Fitting an antibody to a polar face of a fimbrial adhesion domain

A surface rich in polar side chains is awkward to bind, because every group the binder buries gives up water and needs a well-placed partner in return. The site on this target, a fimbrial-type adhesion domain-containing protein from Enterobacterales, poses that problem. Its strands mix charged and amide side chains with a few aromatics, and its loops offer serines, asparagines, prolines and exposed backbone.

The target sequence: MLSIGGGGEIVPAGCTIMKSNILVPMGKRDKSDFQGVGSSTAWENVDIPLSCSQSAKINVRIDAVADGSAPGLMKLDGAPGDMAASGVGIQLYYRSDNNPVAFGQERFYQQSANGGNESVQLKARYYQTHERIVPGTANGTATFTLTYK

The starting binder, an antibody Fv: VH: EVQLQESGPSLVKPSQTLSLTCSVTGDSVSSRDWSWIRKFPGNKLEYMGYIDEEGYTYYHPSLKSRISITRDTSKNQYYLQLNSVTTEDTATYYCASNLLRVWGAGTTVTVSS VL: DIVLTQSPATLSVTPGDSVSLSCRASQSISDFLHWYQQKSHESPRLLIKYASQSLSGIPSRFSGSGSGTDFTLSINSVETEDFGMYFCQQDQVDAQTFGGGTKLEIK

Folding the sequences together gives this model.
Amino acid sequence: MLSIGGGGEIVPAGCTIMKSNILVPMGKRDKSDFQGVGSSTAWENVDIPLSCSQSAKINVRIDAVADGSAPGLMKLDGAPGDMAASGVGIQLYYRSDNNPVAFGQERFYQQSANGGNESVQLKARYYQTHERIVPGTANGTATFTLTYK
Amino acid sequence: EVQLQESGPSLVKPSQTLSLTCSVTGDSVSSRDWSWIRKFPGNKLEYMGYIDEEGYTYYHPSLKSRISITRDTSKNQYYLQLNSVTTEDTATYYCASNLLRVWGAGTTVTVSS
Amino acid sequence: DIVLTQSPATLSVTPGDSVSLSCRASQSISDFLHWYQQKSHESPRLLIKYASQSLSGIPSRFSGSGSGTDFTLSINSVETEDFGMYFCQQDQVDAQTFGGGTKLEIK
Repeated sequence: MLSIGGGGEIVPAGCTIMKSNILVPMGKRDKSDFQGVGSSTAWENVDIPLSCSQSAKINVRIDAVADGSAPGLMKLDGAPGDMAASGVGIQLYYRSDNNPVAFGQERFYQQSANGGNESVQLKARYYQTHERIVPGTANGTATFTLTYK
Repeated sequence: EVQLQESGPSLVKPSQTLSLTCSVTGDSVSSRDWSWIRKFPGNKLEYMGYIDEEGYTYYHPSLKSRISITRDTSKNQYYLQLNSVTTEDTATYYCASNLLRVWGAGTTVTVSS
Repeated sequence: DIVLTQSPATLSVTPGDSVSLSCRASQSISDFLHWYQQKSHESPRLLIKYASQSLSGIPSRFSGSGSGTDFTLSINSVETEDFGMYFCQQDQVDAQTFGGGTKLEIK
């Protein structure tokens, strides 16, 4: 399960995040879905709905605990009592240009020429980081921040 | 503007290694995923693999024992090697950016005795 | 591998006609399906991403629809510049695949 918390810097003219929390079901995964370090599950869509004023420029920053093993990779959430899975992370990419998320870095996403409903379109998958996978809860949390120029 | 240009031999003998170069301008070869695709006679396209920003590679399983994709960041180039070619490897080879948005012009390689 | 089956193989039309090209996947690929045009002596050009999303610089007469296993590329009022090959491609998994293509030709 990927959870994206809606928060950030809002300036007078721009966009409003339509949901403060976005939960993305990543599906139940079996160890057999992985074929060694670097293998991954199928991509799942992640959409962050916005309501924008006309001509708003959408700049985004996504924050998470990064895992440097691959582009756009974030670590799973920890859990008391070692209930969390290990040996996998969540890989997060933009669907718009297929670039990995650079956690902690602001980027221009697009301009809402006509305003109205817009979406920051991402995709997420599990990615194997270690030869051995330890089963458990496989949740990740990212923070989404909007800025305007 | 990102631009891609393939280069390499147009004729390779069976059992040899096919080596192609993709020269990238307008972007860094280490800034995104870069792909190799080939088009067979009869217009059939096959996705061969990619190299990502970190240098990790993915290879299509049908080619995994024969294919290598590498890069040289100082030359801003990435490369395809395909070992032990047969006449069935005759195709036009393309390099492309990730999402396959920008493609090179393609280079036709014939595998023949 | 996820097989993409395009039909028809060839479509002969008069400029001004509206046409639909089909792509069917052997298993669900959600909306991870993209459409390309390739004219003679040119590189492929991305027309539609994620089944239905338009791209800057692509004429509005091109549109896409579908999800799961059945996908359609529609061209409203075909122009002479539209003749050529059309391919679908999926990237829901790293083992990406292309359809066999549809040739759009002048009647």

All structures and binding outcomes here are in silico predictions, not measurements. HC and LC mark the binder's heavy and light chains, numbered sequentially rather than by an antibody scheme. Each round makes substitutions in the parent sequence, meaning the best design so far, and is compared with it.

In the first round, the HC E54G variant is predicted to gain a great deal of affinity. The glutamate, in CDR-H2, lies against target A70 and P71, whereas glycine only grazes P71. Neither target side chain can pair with a carboxylate, so the gain may come from removing a poorly accommodated charge, or from glycine's extra backbone freedom. G54 joins the parent sequence.

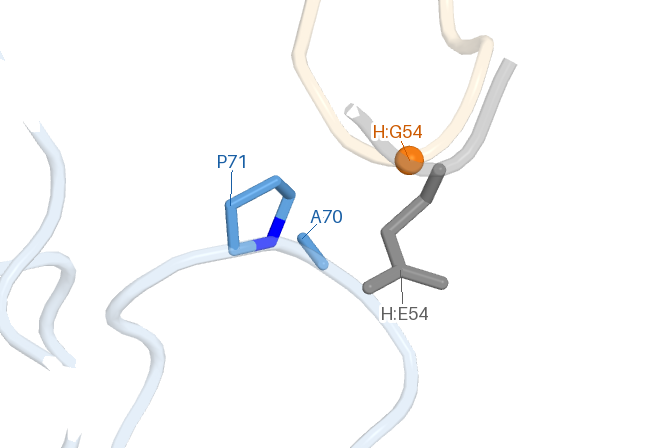
HC E54G beside target A70 and P71, with the old side chain gray, the new one orange and target residues blue. Each close-up shows one of several predicted models, with close polar atoms joined by dashes; the text counts only contacts that most of the models share.

Swap in LC Q92L and the binder is predicted to end up much weaker. Both residues rest against target A42 from CDR-L3 and pair backbone to backbone with target W43. Only glutamine also bonds to the W43 backbone through its side chain, so leucine probably leaves a polar group unsatisfied. Q92 stays.

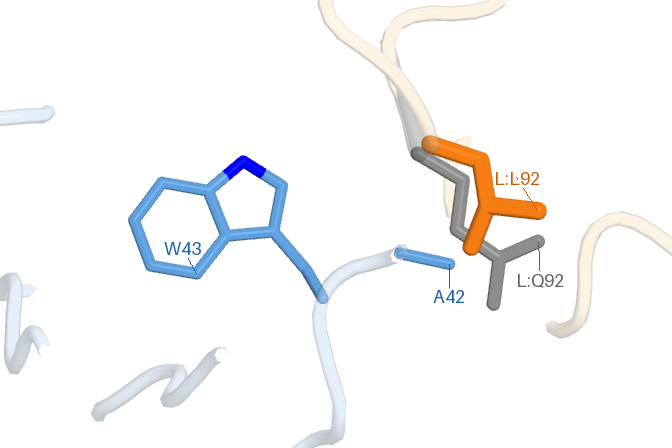
LC Q92L with target A42 and W43.

HC R32F + LC S30A strongly disfavors binding in the model. In the parent sequence, HC R32 in CDR-H1 hydrogen bonds to target N99, and LC S30 in CDR-L1 to target N45. Phenylalanine merely leans on N99, alanine hardly reaches N45, and HC N98 loses its own bond to target N99. Stripping partners from these amides is a plausible cause, though neither substitution can be blamed alone. Both are dropped.

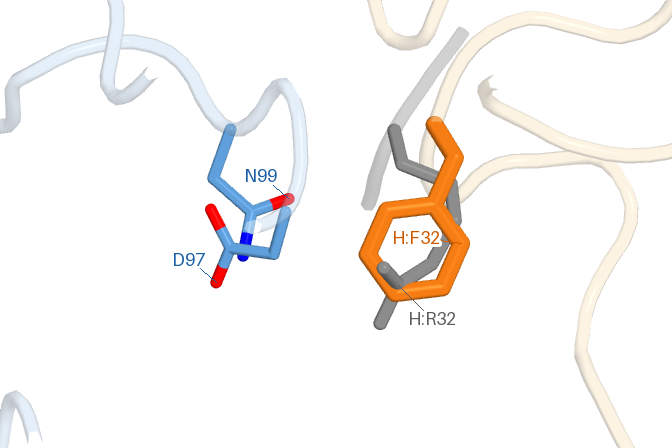
HC R32F near target D97 and N99.

For HC R32Y + HC G54D, we'd expect binding far weaker than the parent sequence's. Tyrosine only brushes target N98 and N99, losing arginine's hydrogen bond, while aspartate puts an acid back against target P71. HC D52 loses its contact with P71, and HC N98 its bond to target N99. The result fits a dislike of acid at HC 54, but the aromatic at HC 32 could equally be responsible. Neither is kept.

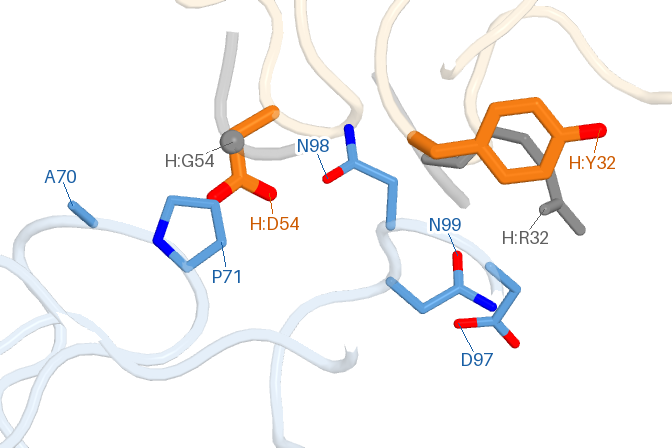
HC R32Y + HC G54D with target A70, P71, D97, N98 and N99.

The HC Y56P variant is predicted to lose much of its affinity. This CDR-H2 tyrosine lies against target G38 and hydrogen bonds to its backbone, while proline makes no lasting contact. Proline has no hydrogen bond donor and restricts the loop's shape, and either could explain the loss. The parent sequence is unchanged.

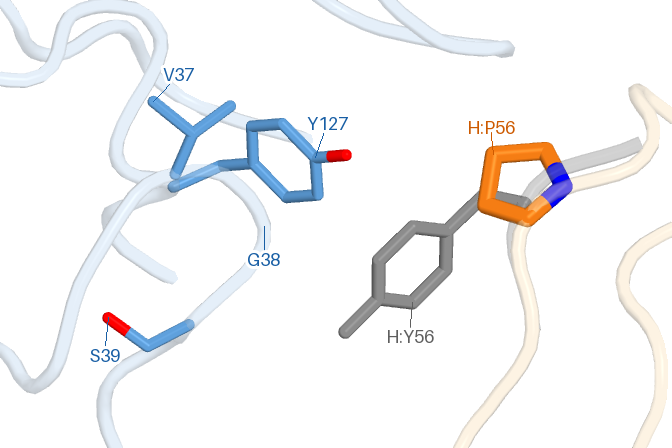
HC Y56P near target V37, G38, S39 and Y127.

Put in LC D94T and the modelled binder comes out far weaker. The aspartate in CDR-L3 forms a salt bridge with target R125, which a neutral threonine cannot replace. The variant has no reliably predicted binding position, so its contacts are unknown, but the charge pair looks important. D94 stays.

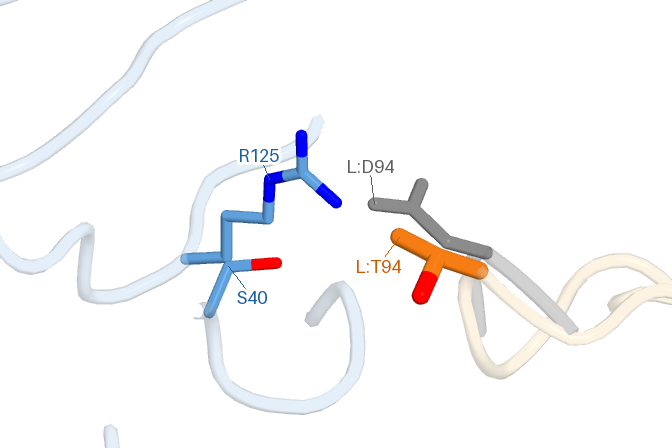
LC D94T, laid onto the earlier design's pose, with target S40 and R125.

HC N98G + LC D31P is computed to weigh heavily against binding. HC N98, in CDR-H3, nestles against target N98 and hydrogen bonds to the backbone of target D97 and N98, as well as to target N99. LC D31, in CDR-L1, bonds to target N45. Glycine and proline remove both polar side chains and alter backbone flexibility. The model cannot place this variant with confidence, and the two effects cannot be separated. Both are discarded.

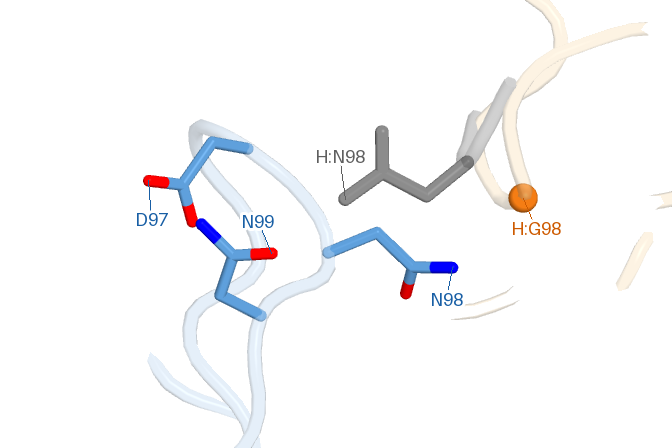
HC N98G, laid onto the earlier design's pose, with target D97, N98 and N99.

With LC D31Q alone, we'd expect binding to fall well below the parent sequence's. Again the binding position is uncertain. Glutamine can form hydrogen bonds, but it is longer than aspartate and uncharged, which suggests that the spot beside target N45 needs a short reach, a negative charge or both. D31 is retained.

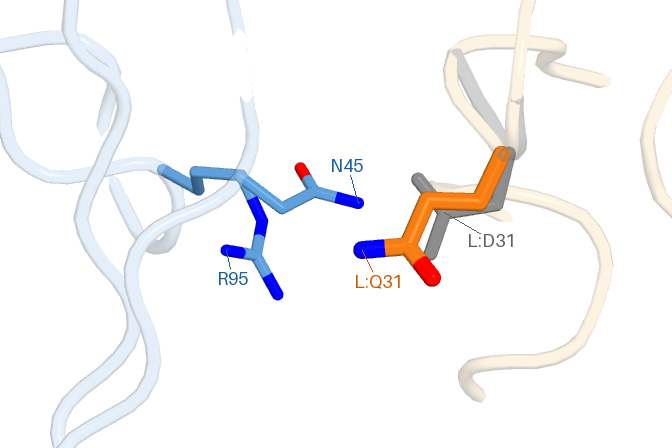
LC D31Q, laid onto the earlier design's pose, with target N45 and R95.

The LC F32D variant is predicted to keep about the same affinity. This CDR-L1 phenylalanine sits against target W43, N45, R95 and K123. Aspartate gives up that packing for a salt bridge with R95, and neighboring LC D31 gains one too, while LC Q92 loses its side-chain bond to the W43 backbone. The new charge pairs seem to offset the losses. With no net gain, F32 stays.

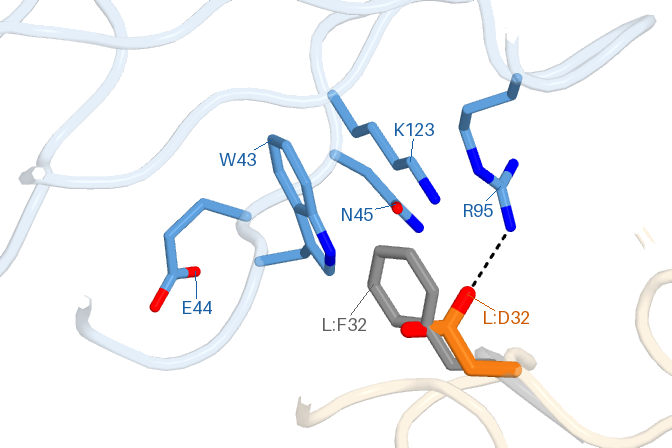
LC F32D among target W43, E44, N45, R95 and K123.

Swap in LC D91Y and the prediction is a much weaker binder. The CDR-L3 aspartate only skims target W43 and K123, and the variant has no dependable binding position, so contacts don't explain the loss. A large ring may not fit here, or the acid may help by lying near the lysine. The substitution is dropped.

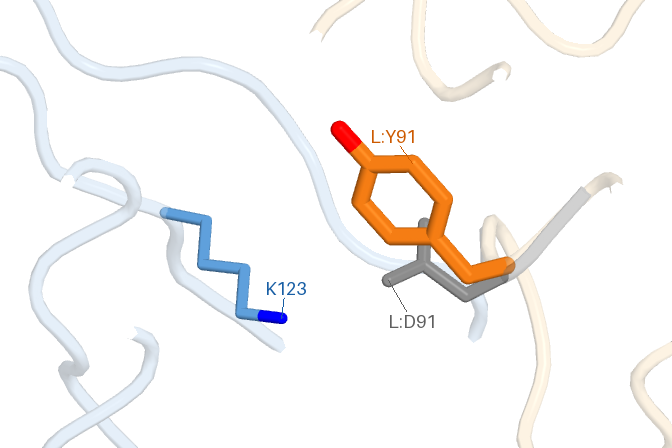
LC D91Y, laid onto the earlier design's pose, with target K123.

LC K49L has a roughly neutral influence on predicted binding. This framework lysine hydrogen bonds to the backbone of target S96, which leucine scarcely contacts. Elsewhere, LC D31 gains a salt bridge with target R95 and HC N98 loses its bond to target N99. The lysine's bond appears dispensable, or at least replaceable, but the parent sequence keeps K49.

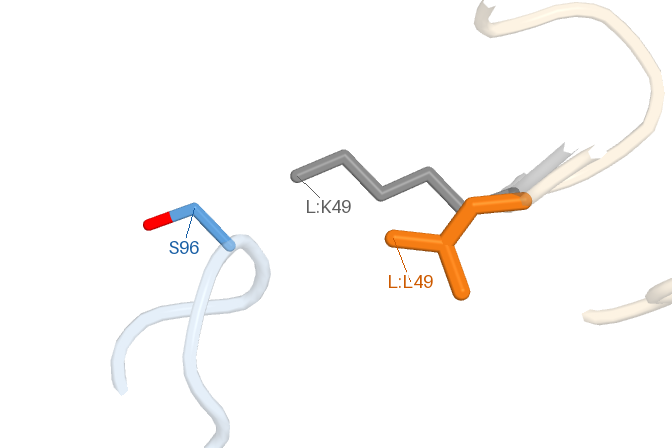
LC K49L beside target S96.

For HC Y56N, we'd expect binding stronger than the parent sequence's. Asparagine abandons tyrosine's contacts with target G38 and instead hydrogen bonds to the backbone of target S69, next to the A70 and P71 stretch that CDR-H2 already faces. Taken with the proline result, this suggests that the position needs a polar link to target backbone more than it needs a ring. N56 is carried forward.

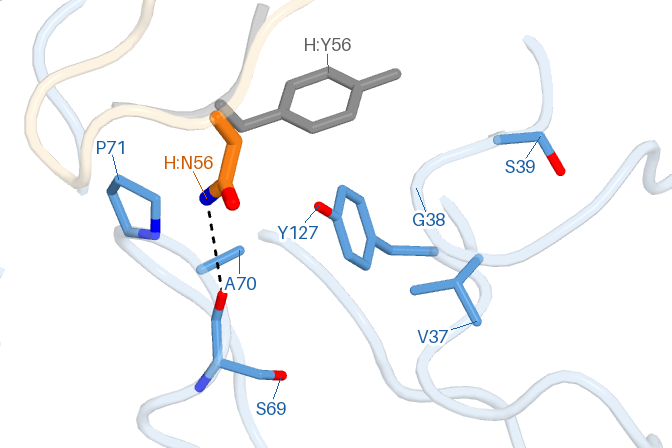
HC Y56N with target V37, G38, S39, S69, A70, P71 and Y127.

The HC Y50W + LC Y50K variant is predicted to lose affinity sharply. HC Y50, in CDR-H2, hydrogen bonds to target R125, while LC Y50, in CDR-L2, lies along target R95 and bonds to its backbone. Tryptophan adds bulk and lacks the hydroxyl, and lysine would bring positive charge close to an arginine. Either could be at fault, and the modelled complex is too uncertain to tell. Both tyrosines stay.

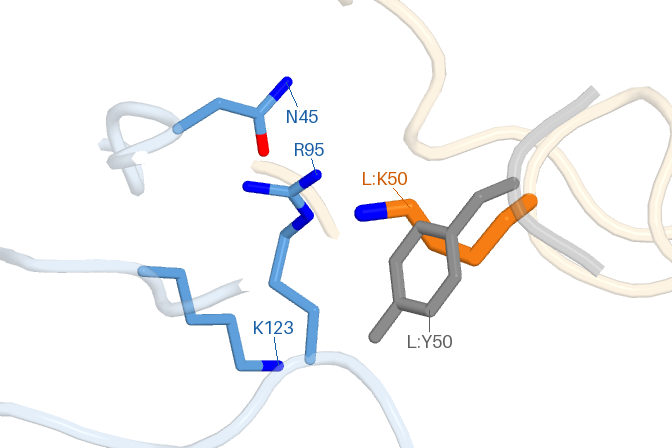
LC Y50K near target N45, R95 and K123.

Swap in LC S30Q and the binder is expected to bind much like the parent sequence. By now the serine makes only glancing contact with target N45. The longer glutamine reaches target E44 for a hydrogen bond, and HC L99 settles against target N98. A bond between flexible side chains may do little more than replace bonds to water. S30 remains.

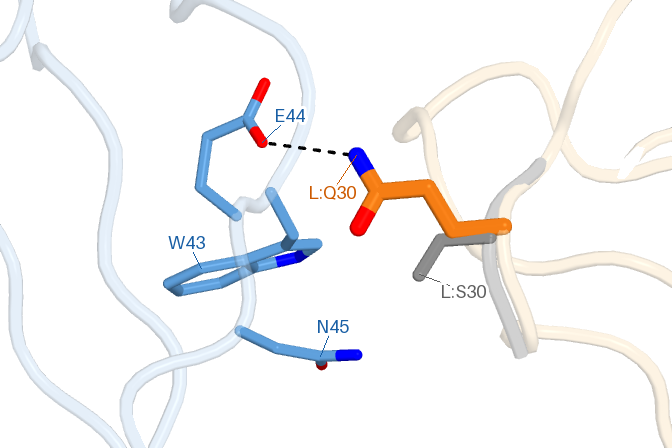
LC S30Q with target W43, E44 and N45.

HC E53Q + LC V93T favors binding in the model. In CDR-H2, glutamine lies against target P71 and P100 just as glutamate does, and in CDR-L3, threonine keeps valine's contact with target A42. HC L99 gains contact with target N98, but otherwise the contacts reveal little. Removing another acid beside the prolines would echo the first round, though the credit cannot be assigned to either substitution. Both are kept.

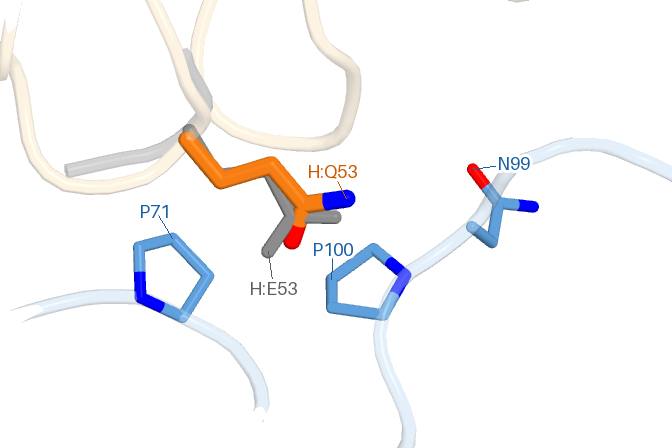
HC E53Q beside target P71, N99 and P100.

The best design overall is therefore HC E53Q + HC E54G + HC Y56N + LC V93T. It is predicted to bind far better than the starting antibody, with a confidently modelled interface.

Its sequence: VH: EVQLQESGPSLVKPSQTLSLTCSVTGDSVSSRDWSWIRKFPGNKLEYMGYIDQGGNTYYHPSLKSRISITRDTSKNQYYLQLNSVTTEDTATYYCASNLLRVWGAGTTVTVSS VL: DIVLTQSPATLSVTPGDSVSLSCRASQSISDFLHWYQQKSHESPRLLIKYASQSLSGIPSRFSGSGSGTDFTLSINSVETEDFGMYFCQQDQTDAQTFGGGTKLEIK

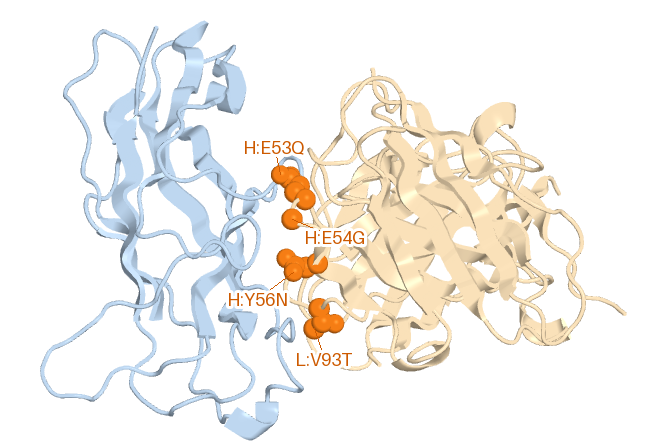
The whole final complex, with the target pale blue, the binder pale orange and side chains that differ from the start as orange spheres.

Against this target, the predictions favor keeping well-matched polar contacts. The clearest cases are on the light chain: an acid at LC 94 for target R125, aspartate at LC 31 for target N45, and glutamine at LC 92 for the target W43 backbone. On evidence from paired substitutions, they also favor keeping HC N98 against the target's D97 to N99 loop, arginine at HC 32, and both Y50 tyrosines facing target arginines. HC D33 meets target Y93 and LC Q53 bonds to target Q121, though neither is tested. LC 30, 32 and 49 each tolerate a quite different side chain.

Around target S69 to P71, the predictions favor a trimmer, less acidic CDR-H2, with glycine at HC 54, asparagine at HC 56 and possibly glutamine at HC 53, which comes paired with threonine at LC 93. They argue against glutamate at HC 54, proline at HC 56, a bulky ring at LC 91, and removing a well-placed polar partner without supplying another.